The starting design was a 118-residue nanobody, modelled against an OmpA family protein from Leptospira interrogans. All structures and binding effects described here were predicted by computer, not measured.

Target sequence: MFDHNSSELKQEAKLELKRIASVLKKYADREIRISGHTDNSGGEEYNRKLSRERALSVLKELRDEQGLEEKRMSYEGYGKSKPIADNSTIQGRQKNRRVDITIVME

Starting nanobody: EVQLVESGGGLVQPGRSLTLSCAASGFPVSLYLMGWYRQAPGKQRELVAAIDLFLRIIADSVKGRFTISRDNAKNSIYLQMNSLRPEDTALYYCAAGEDPENLRFDYWGQGTQVTVSS

Residues are numbered sequentially along each chain, not by an antibody scheme. The binder's CDR2 lay alongside a target strand, with Phe54, Arg56, Ile58 and framework residue Asp60 forming backbone hydrogen bonds to target Ile101, Ile103 and Met105. Binder Leu53 and Phe54 also leaned on a target helix near Glu16, while CDR3 met the end of that helix, from target Ser22 to Tyr27. This design was the first template, the running best on which each trial was built.

Trial 1, I57Y+I58E, scored far below the template. Binder Ile57 had rested on target Ile103 and Met105, and Ile58 on target Val104. The variant could not be placed reliably. A charge beside that valine may have been costly, but neither mutation was tested alone.

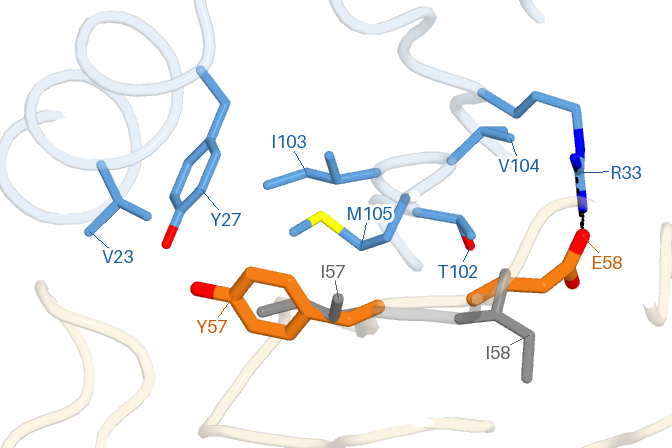
I57Y+I58E near target Ile103, Val104 and Met105, with old side chains gray, new ones orange and target residues blue. In every panel, a dashed line is a polar contact in that particular model; the text follows the consensus of the predictions, so the two can differ.

In trial 2, F54I+L103V was predicted to be harmless but no improvement, and the template stayed. Binder Ile54 kept the backbone bond and most of the phenylalanine's neighbors, suggesting that a ring was unnecessary there. The shorter Val103 lost target Val23 but still reached Tyr27.

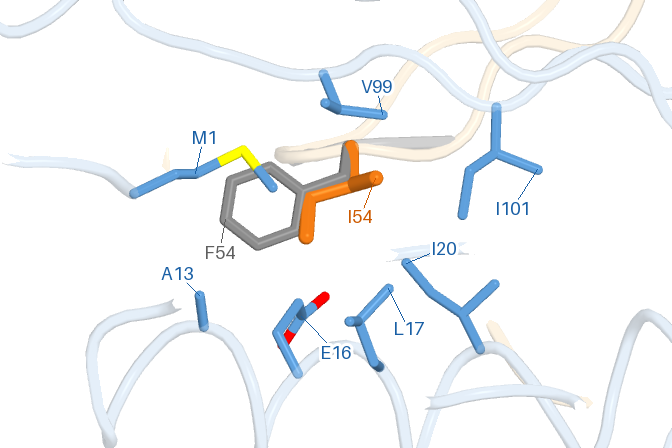
F54I among target Met1, Glu16, Ile20 and Ile101.

Trial 3 introduced L55I+I58P, which was predicted to be very harmful. Binder Leu55 had nestled against target Ile101 and Ile103, while the Ile58 backbone bonded to target Ile103 and Met105. No dependable binding mode emerged. Proline lacks an amide hydrogen and probably disrupted the strand pairing, although the altered branching at position 55 may have contributed.

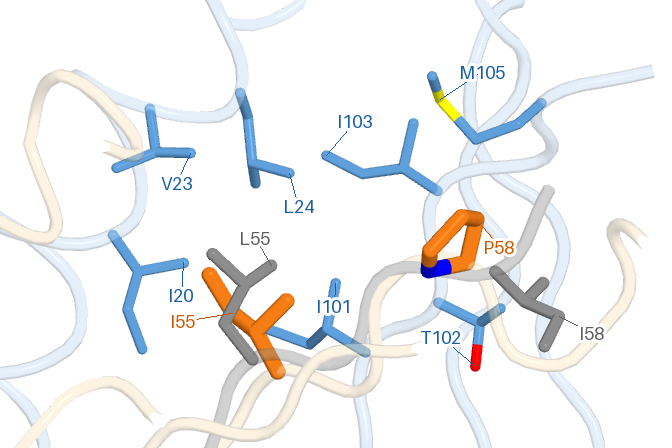
L55I+I58P beside target Ile101, Ile103 and Met105.

L103W, in trial 4, scored below the template. Binder Leu103 had touched both target Val23 and Tyr27. Tryptophan stayed against Tyr27 and added a hydrogen bond to it, but left Val23. The new bond apparently did not compensate for the fit of so bulky a ring.

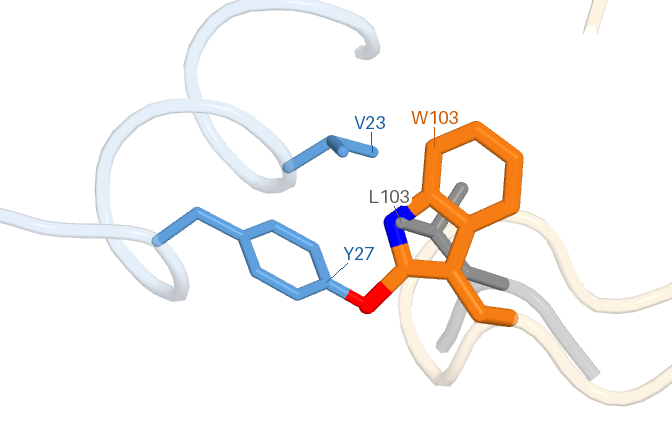
L103W with target Val23 and Tyr27.

Trial 5 paired L55Y+R56S and scored far below the template. Serine could not reproduce the salt bridge from binder Arg56 to target Asp100, and tyrosine may have been too large or polar for leucine's place against the target isoleucines. Without a trustworthy model of the complex, the cause remained uncertain.

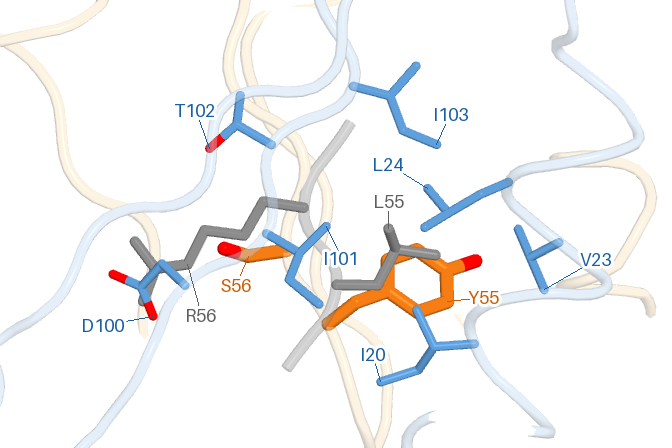
L55Y+R56S near target Asp100, Ile101 and Ile103.

For trial 6, the CDR1 mutation S30E was predicted to be harmless, scoring about level with the template, and was not kept. Neither side chain made a lasting contact with the target. Elsewhere, binder Glu101 lost its hydrogen bond to target Ser22 at no evident cost.

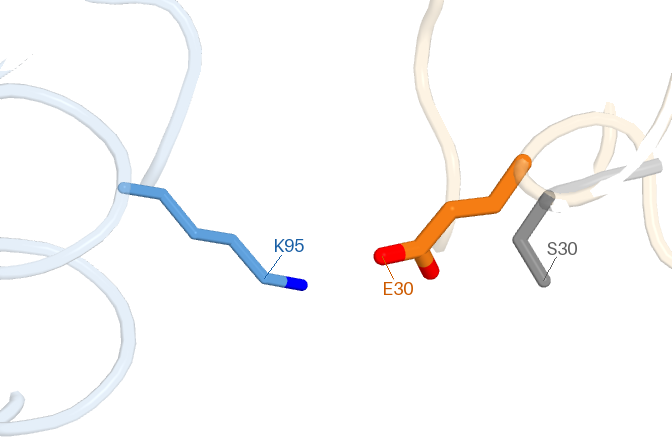
S30E shown with target Lys95.

Trial 7, F54S+L103T, was predicted to be helpful. Binder Phe54 had lain against target Met1, Ala13, Glu16 and Ile20; serine exchanged that packing for a hydrogen bond to Glu16 and kept the backbone bond. Thr103 gave up target Val23 but hydrogen-bonded to Tyr27. Binder Leu53, Pro100 and Glu101 also settled against target Arg19. Small hydroxyl side chains seemed to suit these partly polar sites, though their separate contributions were unknown. The pair was carried forward in a new template.

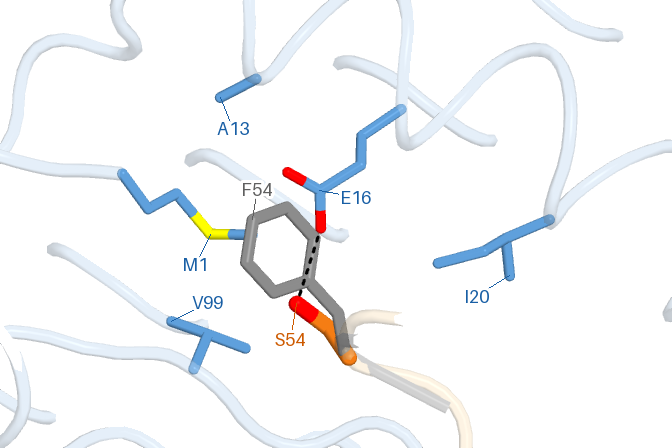
F54S among target Met1, Ala13, Glu16 and Ile20.

In trial 8, L53W scored far below this template. Binder Leu53 had fitted against target Glu16, Arg19 and Ile20, whereas tryptophan retained only Glu16. Binder Ile57 also lost target Ile103, suggesting that the large ring disturbed the seating of CDR2.

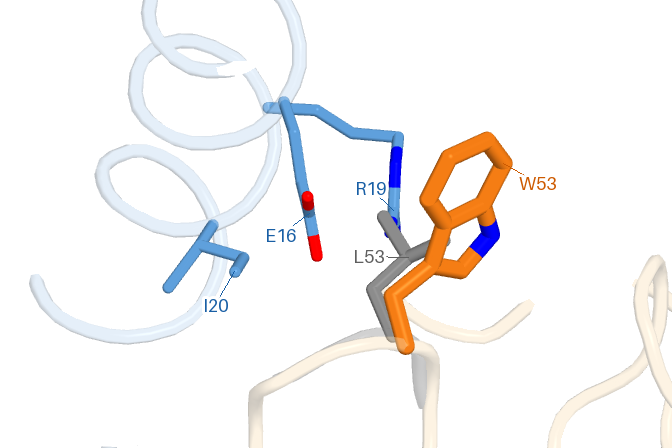
L53W beside target Glu16, Arg19 and Ile20.

D52I followed in trial 9 and scored about the same as the template, which was retained. The salt bridge from binder Asp52 to target Arg19 gave way to a glancing contact with target Ile20. New packing of binder Leu55 on target Leu24, and of Ile57 on target Tyr27, may have offset the loss.

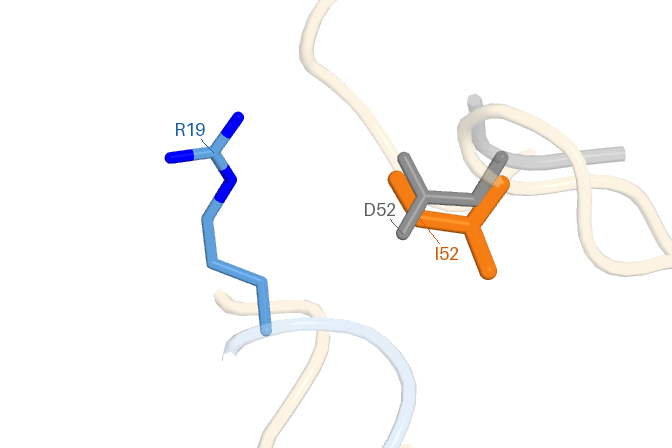
D52I with target Arg19.

Trial 10 tested R56I, which scored above the template. Binder Arg56 had formed a salt bridge with target Asp100. Isoleucine instead packed against that residue, keeping the contact with target Thr102 and the backbone bonds. Beta-branched side chains favor extended strands, which may explain the gain despite the loss of both the salt bridge and the Ser54 hydrogen bond to target Glu16. The mutation joined the template.

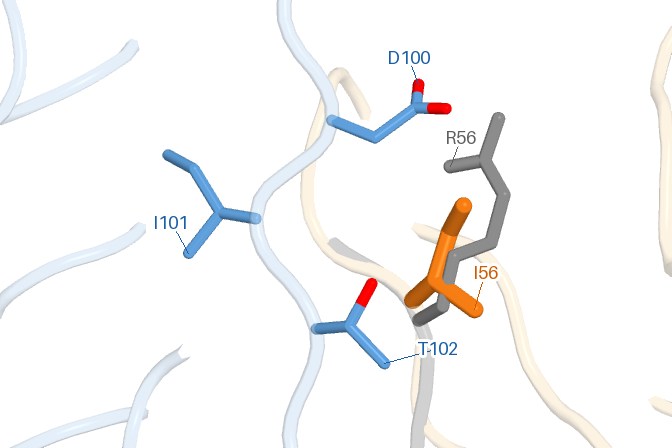
R56I alongside target Asp100, Ile101 and Thr102.

In trial 11, I57F+N102E was predicted to be helpful. Binder Phe57 preserved the isoleucine's contacts with target Ile103 and Met105 and also reached Tyr27, linking the strand to the end of the helix. Binder position 102 only grazed target Lys26, before and after. Ser54 regained its hydrogen bond to target Glu16, and Leu55 gained packing on target Ile103. The aromatic contact offered a plausible explanation, but the mutations were not separated. Both entered the template.

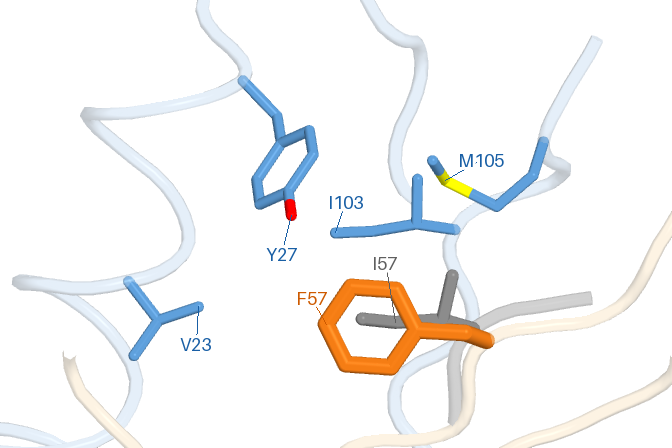
I57F among target Val23, Tyr27, Ile103 and Met105.

Trial 12, L53Y+L55D, scored far below the updated template. Binder Leu55 had occupied a hydrophobic patch formed by target Ile20, Val23, Leu24, Ile101 and Ile103. The variant sat differently, with Asp55 forming a salt bridge to target Lys18 and Tyr53 finding no consistent partner. The cost of burying a carboxylate may have driven the rearrangement.

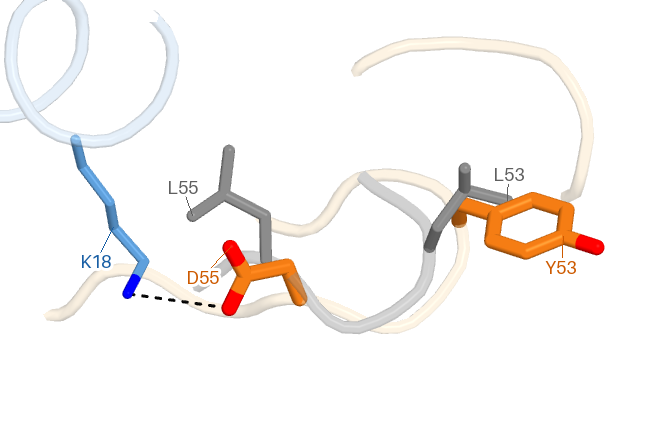
L53Y+L55D in an overlay with target Lys18.

S54R+L55W, the pair in trial 13, was predicted to be very harmful. Binder Ser54 had bonded to target Glu16, next to Leu55 in its hydrophobic patch. Two much larger side chains may have crowded the space between helix and strand, though the variant had no reliable placement to confirm this.

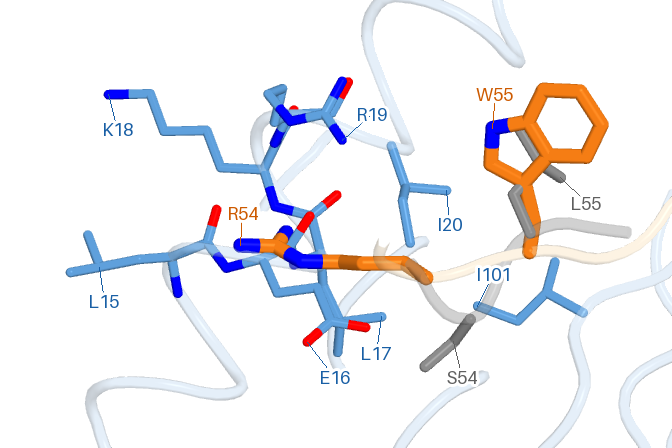
S54R+L55W overlaid near target Glu16, Ile20 and Ile101.

Trial 14 combined L53I+L55K and scored far below the template. Both binder leucines had touched target Ile20, and no convincing complex was found without them. The change at position 53 kept its hydrophobic character, so a lysine charge in the nonpolar patch was the likelier, though unproven, cause.

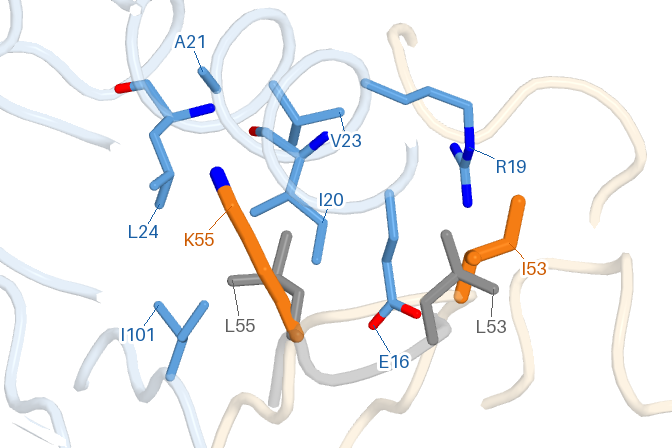
L53I+L55K overlaid near target Arg19, Ile20, Val23 and Leu24.

In trial 15, L53T+F57L was predicted to be strongly harmful. Binder Thr53 made hydrogen bonds to target Glu16 and Arg19 but lost the leucine's contact with Ile20. Leu57 held only target Met105, giving up Tyr27 and Ile103. The added polar bonds apparently could not replace the packing lost at the two sites.

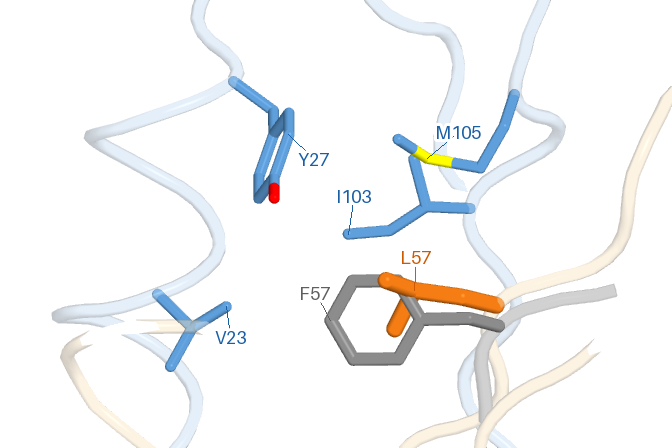
F57L near target Tyr27, Ile103 and Met105.

Trial 16, S54G+T103L, scored below the template. Binder Gly54 kept the backbone bond to target Ile101 but lost the hydrogen bonds to target Glu16, and may have made the loop more flexible. The restored Leu103 rested on target Tyr27, which threonine had only brushed in the template, and binder Glu102 gained a salt bridge to target Lys26. These gains seemed insufficient, especially as binder Leu53 also lost target Ile20.

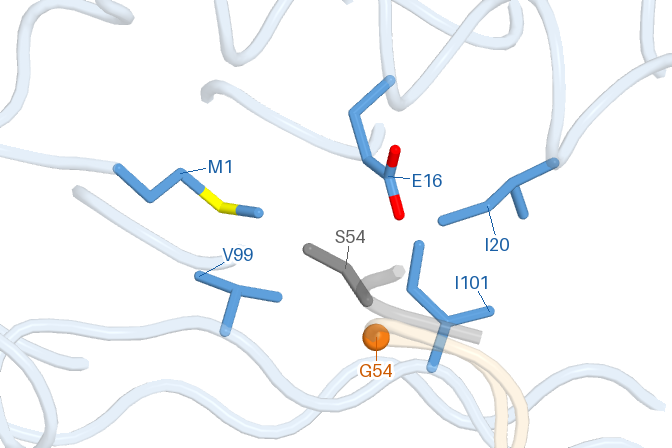
S54G beside target Glu16, Ile20 and Ile101.

The best design was therefore the template from trial 11, carrying F54S+R56I+I57F+N102E+L103T. It scored far above the starting nanobody, and its interface was predicted with confidence.

Final nanobody: EVQLVESGGGLVQPGRSLTLSCAASGFPVSLYLMGWYRQAPGKQRELVAAIDLSLIFIADSVKGRFTISRDNAKNSIYLQMNSLRPEDTALYYCAAGEDPEETRFDYWGQGTQVTVSS

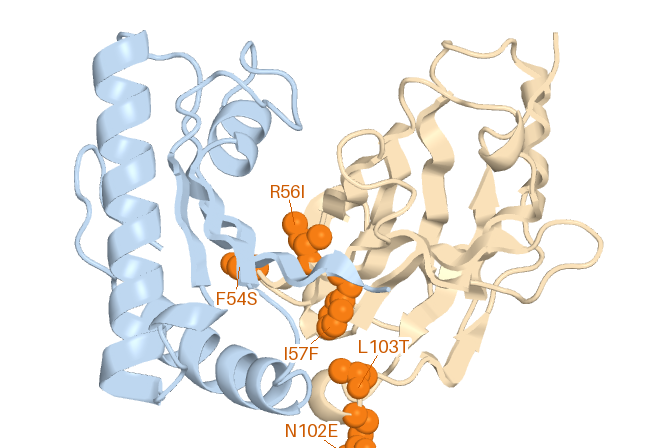
The final complex, with the target pale blue, the binder pale orange and side chains that differ from the start as orange spheres.

Against this target, the predictions favored a CDR2 that paired its backbone with the target strand from Ile101 to Met105 while covering the adjacent helix. The preferred binder had leucines at 53 and 55, a small hydrogen-bonding serine at 54, beta-branched isoleucines at 56 and 58, and a phenylalanine at 57 reaching target Tyr27. Binder positions 30 and 52 tolerated the changes tried, and 103 accommodated valine or threonine in paired mutations but fared worse with tryptophan. The predictions argued against large rings at 53 or 55, charge at 55 or 58, and proline in the paired strand, although most of that evidence came from double mutations. Extra hydrogen bonds or salt bridges were not favored when they came at the expense of the central hydrophobic packing.